# Reading a nanobody interface, swap by swap

The starting design is a 114-residue nanobody that sits against its target mainly through CDR2, with help from CDR1, CDR3 and the framework. The target is a Micrococcaceae lipoprotein with a Yx(FWY)xxD motif, possibly just one domain of it. All structures and binding effects here come from a model, and none is an experimental finding.

Target: MKLTFSAAAALLAAGLLGLTGCGAGDNTATAPEPESVAPAPPTPSVPQTPLAPEPQGGAELKVADSDLGEIVVDSRGMTVYYFTKDVKDSGKSNCTGECIAAWPPVLTESDNPKVEGITATIGTITTPEGRKQITIDGMPIYYWVKDKAPGDTTGQGVNDVWYVVAPDGEMVRK

Starting nanobody: QVQLQESGGGLVQAGGSLRLSCAASGSDLSNDIMGWYRQAPGKQREFVAISVVSLPFYAGSVKGRFTISRDNAKNTVYLQMNSLEPEDTAVYYCNVMIGREDYWGQGTQVTVSA

Numbering runs sequentially along each chain, without an antibody scheme. In CDR2, the binder's Ser54 and Leu55 meet target Glu98 on a short helix, while Phe57 lies against target Ala102, Trp103, Trp144 and Val158. In CDR3, the binder's Asp102 forms salt bridges with target Lys146 and Lys148.

Every swap is in the binder. Each mutant is compared with the parent, the best design so far, which stays in place unless replaced.

## Phe57→Tyr + Asn95→Ser

What follows from adding a hydroxyl in CDR2 and shortening a CDR3 side chain?

Prediction: The pair is damaging. Tyr57 keeps phenylalanine's packing partners, but Ser95 loses asparagine's hydrogen bond to target Lys146, perhaps for lack of reach. The pose shifts too, and either swap could be responsible.

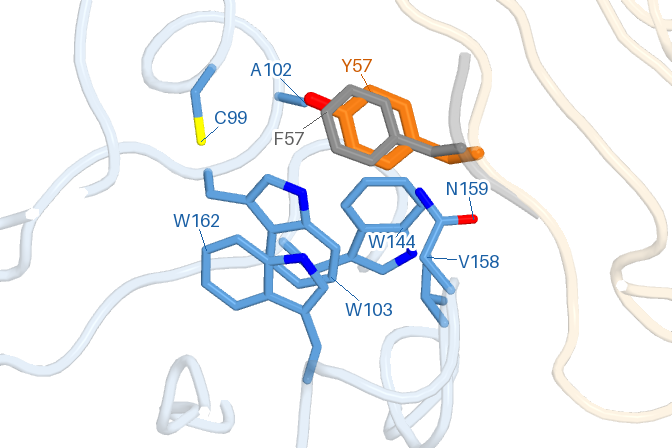
Phe57→Tyr near target Trp103, Trp144 and Val158, with the old side chain gray, the new one orange and target residues blue. Only one of the repeated predictions is pictured each time, with dashes for its possible hydrogen bonds; a bond that most other predictions lack is treated as absent in the text.

## Leu55→Tyr + Phe57→Trp

How does CDR2 respond to two larger side chains?

Prediction: This mutant is less likely to bind. Trp57 additionally reaches target Cys99, Asn159 and Trp162, but Tyr55 loses leucine's packing on Cys99, and the binder shifts. Touching more residues need not mean fitting better.

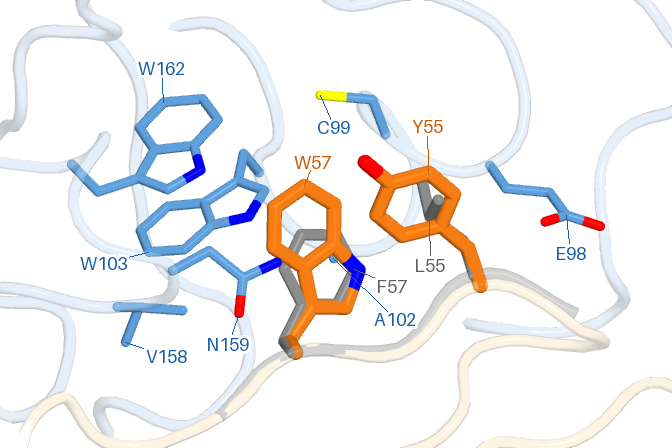
Leu55→Tyr and Phe57→Trp near target Glu98, Cys99 and Trp103.

## Ser54→Thr + Leu55→His

What about a branched hydroxyl side chain beside a polar ring?

Prediction: The model finds these swaps damaging. Thr54 keeps a side-chain hydrogen bond to target Glu98 but loses the backbone one. His55, like tyrosine before it, no longer packs on target Cys99.

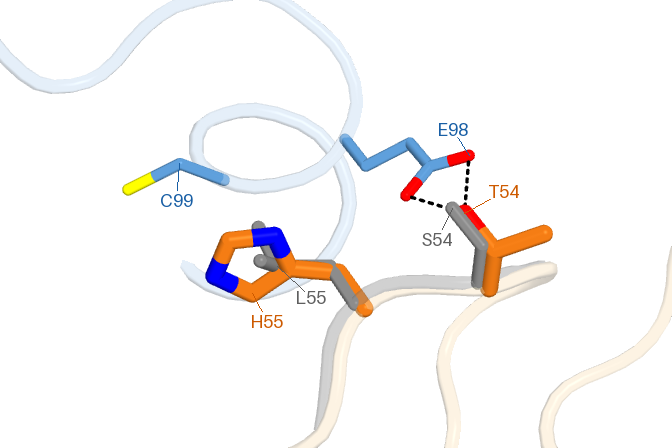
Ser54→Thr and Leu55→His beside target Glu98 and Cys99.

## Leu29→Phe + Pro56→Phe

What does a new phenylalanine in each of CDR1 and CDR2 do?

Prediction: The pair is advantageous, and this mutant becomes the parent. The contacts do not explain why. Position 29 still has no steady target contact, position 56 keeps its backbone hydrogen bond to target Asn159, and the binder's Leu55 actually loses its backbone bond to target Glu98.

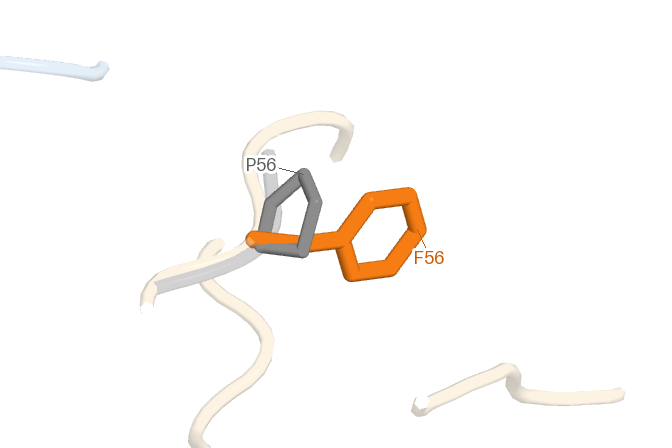
Pro56→Phe, with no target residue close enough to draw.

## Asn31→Tyr + Asp32→Thr

How do two neighboring CDR1 swaps fare?

Prediction: Binding becomes less likely. Neither position touches the target steadily before or after, so the contacts offer no reason. An effect on the loop's own shape is possible.

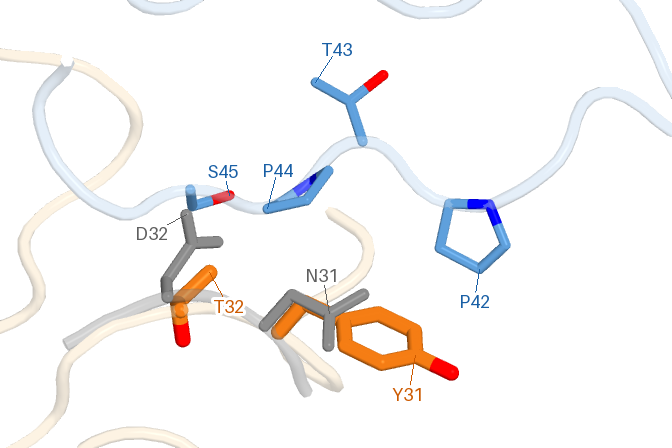
Asn31→Tyr and Asp32→Thr near target Pro42, Thr43, Pro44 and Ser45.

## Ile50→Pro + Asn95→Lys

What happens with proline in CDR2 and a positive charge in CDR3?

Prediction: The pair is severely damaging, leaving no reliable placement. In the parent, Ile50 packs on target Trp144 and Lys146, and Asn95 hydrogen-bonds to that lysine. Proline may distort the backbone, while Lys95 would put like charges together.

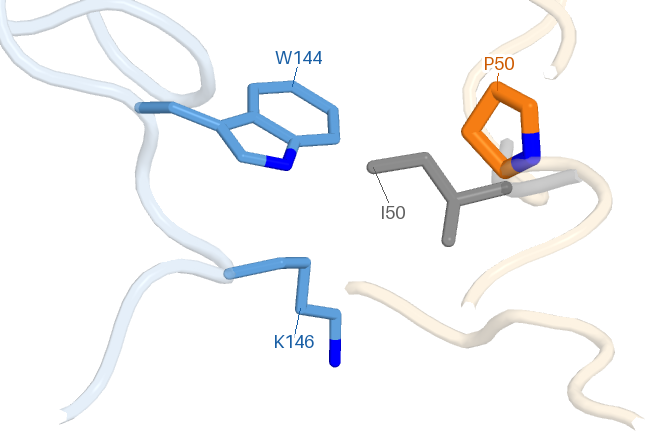
Ile50→Pro laid onto the parent's pose, beside target Trp144 and Lys146.

## Ile50→Pro + Phe57→Tyr

And if that proline is paired with tyrosine at 57?

Prediction: This mutant is far less likely to bind, and its position is uncertain. Both original side chains pack on target Trp144. Tyr57 allowed a bound pose earlier, so suspicion falls on proline, though it is never tested alone.

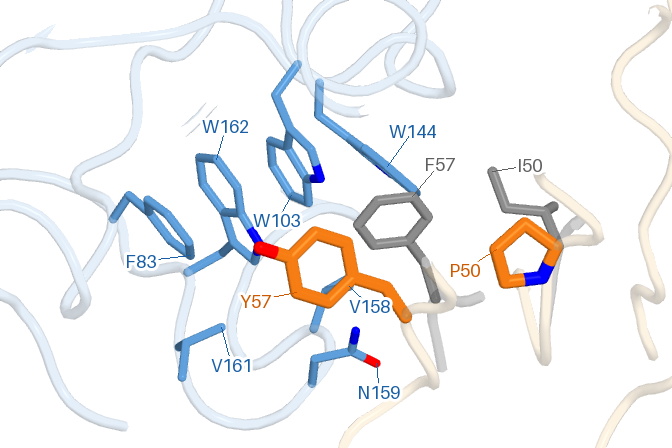
Ile50→Pro and Phe57→Tyr laid onto the parent's pose, near target Trp103, Trp144 and Val158.

## Ser30→Glu + Tyr58→Leu

What comes of adding an acid to CDR1 and removing a ring from CDR2?

Prediction: The swaps are tolerated, with little change, and the parent stays. Position 30 makes no steady contact either way. Although the pose shifts, Leu58 keeps the hydrogen bonds to target Asn159, which use the binder's backbone and need no ring.

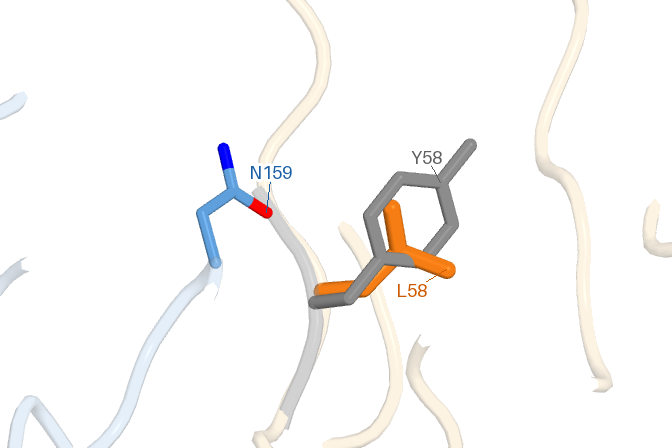
Tyr58→Leu beside target Asn159.

## Ser54→Gly + Phe56→Met

How does CDR2 take two more flexible residues?

Prediction: The combination is damaging. Gly54 loses both of serine's hydrogen bonds to target Glu98, a plausible cause, while Met56 keeps the backbone bond to target Asn159. The binder also moves, and its Phe57 trades target Trp144 for Asn159.

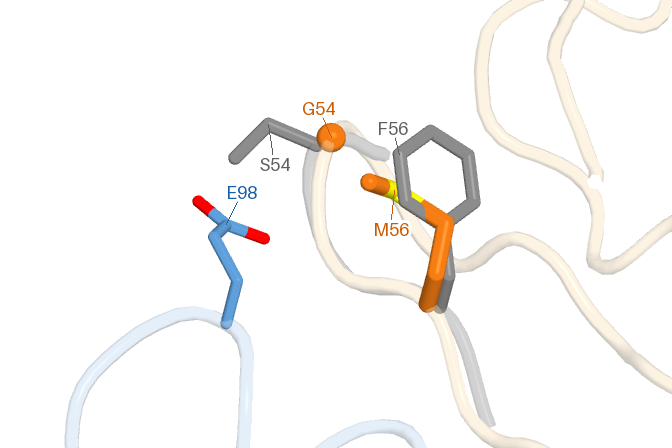
Ser54→Gly and Phe56→Met, with target Glu98.

## Phe56→Gly + Met97→Gln

What about glycine in CDR2 together with an amide in CDR3?

Prediction: This mutant is more likely to bind and takes over as parent. Met97 packed on target Val145 and Lys146, whereas Gln97 hydrogen-bonds to Lys146 and Lys148. An amide oxygen suits lysine's hydrogen-bond donors, which may explain the gain. Gly56 keeps its backbone bond to target Asn159 and could also contribute.

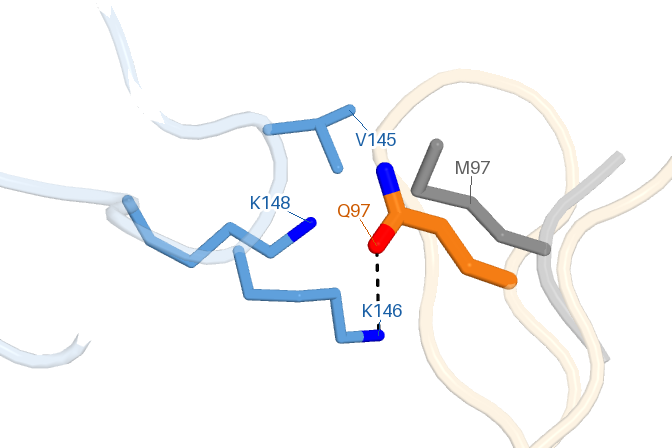
Met97→Gln beside target Val145, Lys146 and Lys148.

## Ile33→Thr + Asp102→Asn

What results when CDR1 gains a hydroxyl and CDR3 loses a charge?

Prediction: The damage is large, and no dependable pose emerges. Neutral asparagine cannot reproduce Asp102's salt bridges to target Lys146 and Lys148. Threonine also offers less hydrophobic surface where Ile33 packed on target Val145.

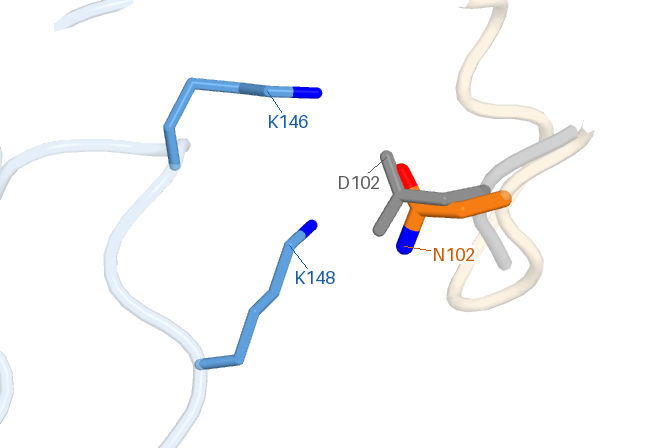
Asp102→Asn laid onto the parent's pose, beside target Lys146 and Lys148.

## Ile33→Leu + Leu55→Phe

How do two swaps between hydrophobic residues turn out?

Prediction: Binding is much less likely. Leu33 still packs on target Val145. Phe55 gains a backbone bond to target Glu98 but leaves Cys99, and in the shifted pose the binder's Phe57 loses target Trp144. Every ring tried at 55 gives up Cys99, suggesting that leucine's shape fits better.

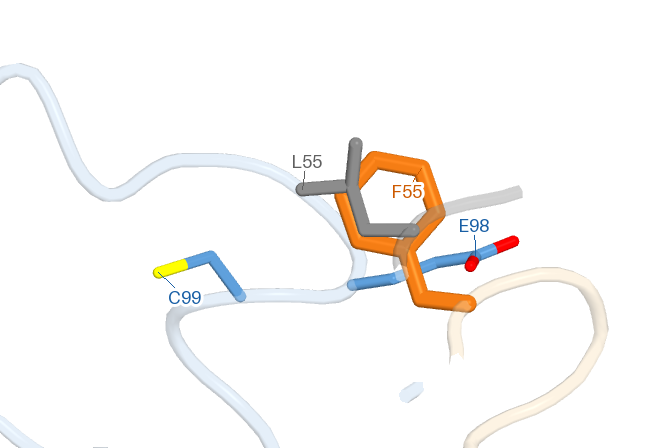
Leu55→Phe beside target Glu98 and Cys99.

## Ser27→Asp + Phe57→Asn

What does the model make of an acid at 27 and an amide at 57?

Prediction: The pair is strongly damaging, and the binder cannot be placed with confidence. Ser27 had no steady target contact. The likelier cause is small, polar asparagine replacing Phe57 against the target's hydrophobic patch.

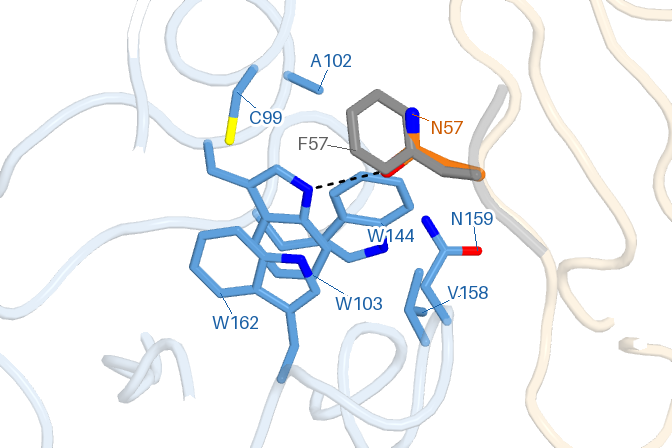
Phe57→Asn near target Ala102, Trp103, Trp144 and Val158.

## Val52→Thr + Val53→Lys

What happens when two CDR2 valines turn polar?

Prediction: The change is advantageous and gives a new parent. Val52 only grazed the target helix, whereas similarly sized Thr52 hydrogen-bonds to target Glu98. Position 53 exchanges packing on Glu98 for a backbone hydrogen bond. Lysine's charge may also suit this acidic neighbor, although no salt bridge appears.

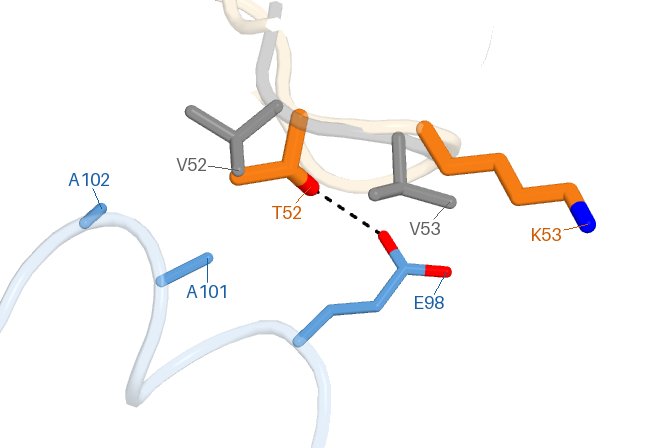
Val52→Thr and Val53→Lys near target Glu98, Ala101 and Ala102.

## Tyr58→His + Gln97→Tyr

How do histidine in CDR2 and tyrosine in CDR3 compare with the parent?

Prediction: They make binding less likely. His58 adds a hydrogen bond to target Asn159, but Tyr97 gives up glutamine's bonds to target Lys146 and Lys148 and packs on Val145 instead. That loss plausibly outweighs the addition.

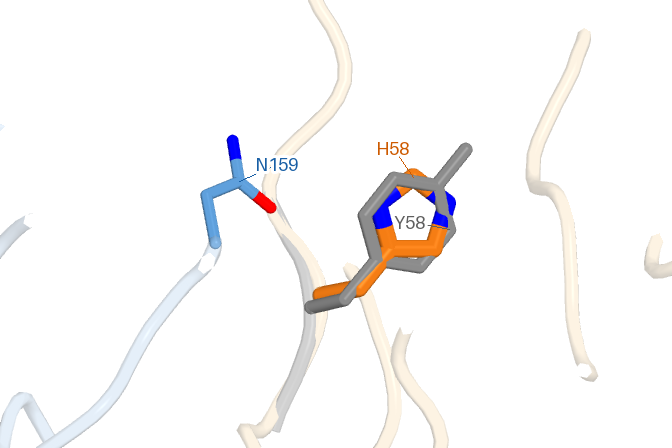
Tyr58→His beside target Asn159.

## Phe57→Pro + Tyr58→Ser

What follows from shrinking two adjacent aromatic residues?

Prediction: This is highly damaging, with no trustworthy pose. Proline removes the ring that packed on target Trp103 and Trp144. It may also bend the backbone through which position 58 bonds to target Asn159.

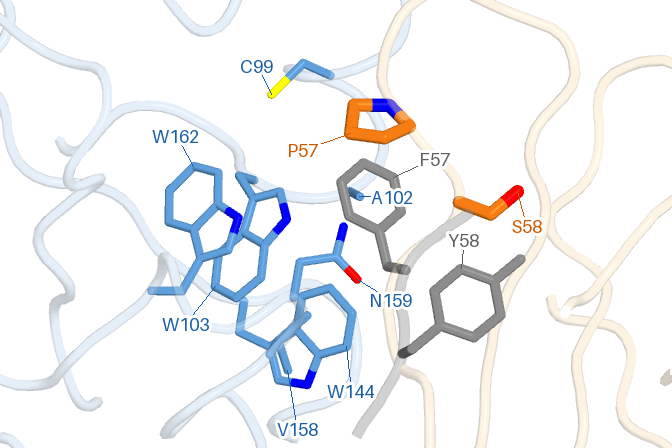
Phe57→Pro and Tyr58→Ser laid onto the parent's pose, near target Trp103, Trp144 and Asn159.

## Phe57→Trp + Asp102→Trp

What about a tryptophan in each of CDR2 and CDR3?

Prediction: The mutant is far less likely to bind, and its placement is unresolved. Trp57 permitted a pose before, which points toward the loss of Asp102's salt bridges to target Lys146 and Lys148. Crowding by either ring could contribute.

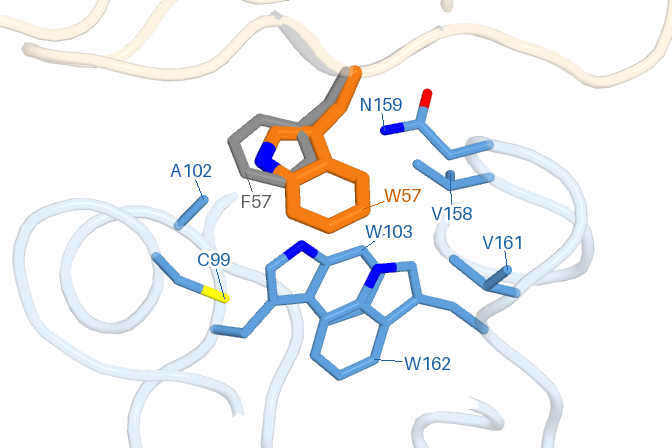
Phe57→Trp laid onto the parent's pose, near target Trp103, Val158 and Trp162.

## Phe57→Met + Arg100→Ala

How does methionine at 57 fare alongside a trimmed CDR3 arginine?

Prediction: The swaps are damaging. Met57 keeps phenylalanine's partners and adds target Asn159, but lacks a flat ring to set against the tryptophans. Ala100 loses arginine's packing on target Leu51 and only brushes Lys148. Either change could account for the result.

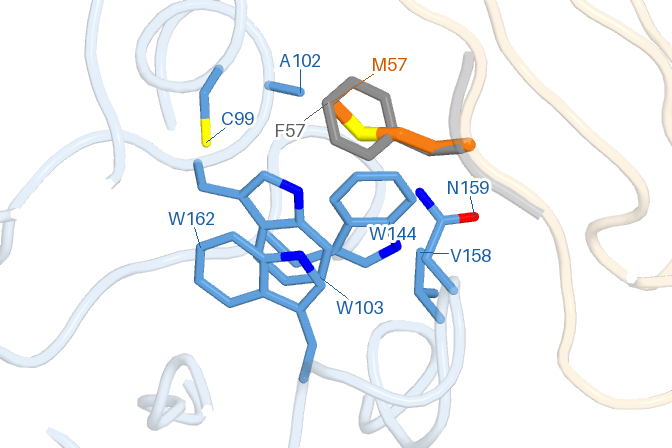
Phe57→Met near target Trp103, Trp144, Val158 and Asn159.

## The resulting design

The best design is the parent produced by Val52→Thr + Val53→Lys. Relative to the start, it carries Leu29→Phe + Val52→Thr + Val53→Lys + Pro56→Gly + Met97→Gln. By the model it is far more likely to bind, and its interface is predicted with confidence.

Final nanobody: QVQLQESGGGLVQAGGSLRLSCAASGSDFSNDIMGWYRQAPGKQREFVAISTKSLGFYAGSVKGRFTISRDNAKNTVYLQMNSLEPEDTAVYYCNVQIGREDYWGQGTQVTVSA

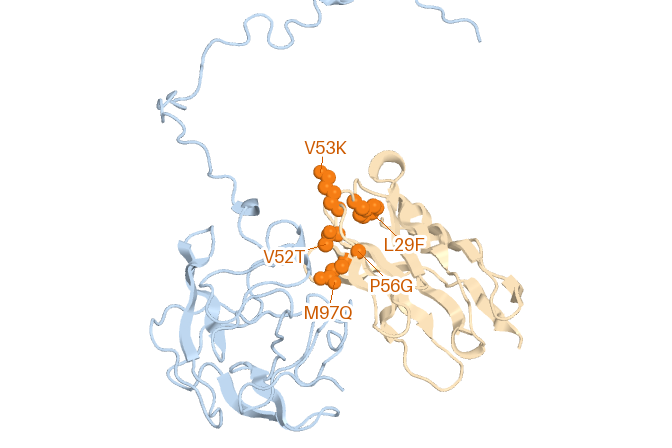
The whole final complex, with the target pale blue, the binder pale orange and side chains that differ from the start as orange spheres.

## What does this target want?

Because the swaps come in pairs, each preference is an inference. The predictions favor phenylalanine at binder position 57, against target Ala102, Trp103, Trp144 and Val158, supported by hydrophobic Phe47 and Ile50. They also favor the binder's Ile33 on target Val145 and Leu55 on target Cys99.

Around target Glu98, they favor hydrogen-bond donors: the small hydroxyls of Thr52 and Ser54, and the backbone of positions 53 to 55. Target Lys146 and Lys148 suit an acid at binder position 102 and amides at 95 and 97. Binder positions 56 and 58 hold target Asn159 through their backbones and appear to allow more variety. The salt bridge from binder Lys63 to target Asp160 persists but goes untested.

The predictions argue against proline at binder positions 50 or 57, other replacements for Phe57, rings at 55, and removing the hydroxyl at 54 or the charge at 102.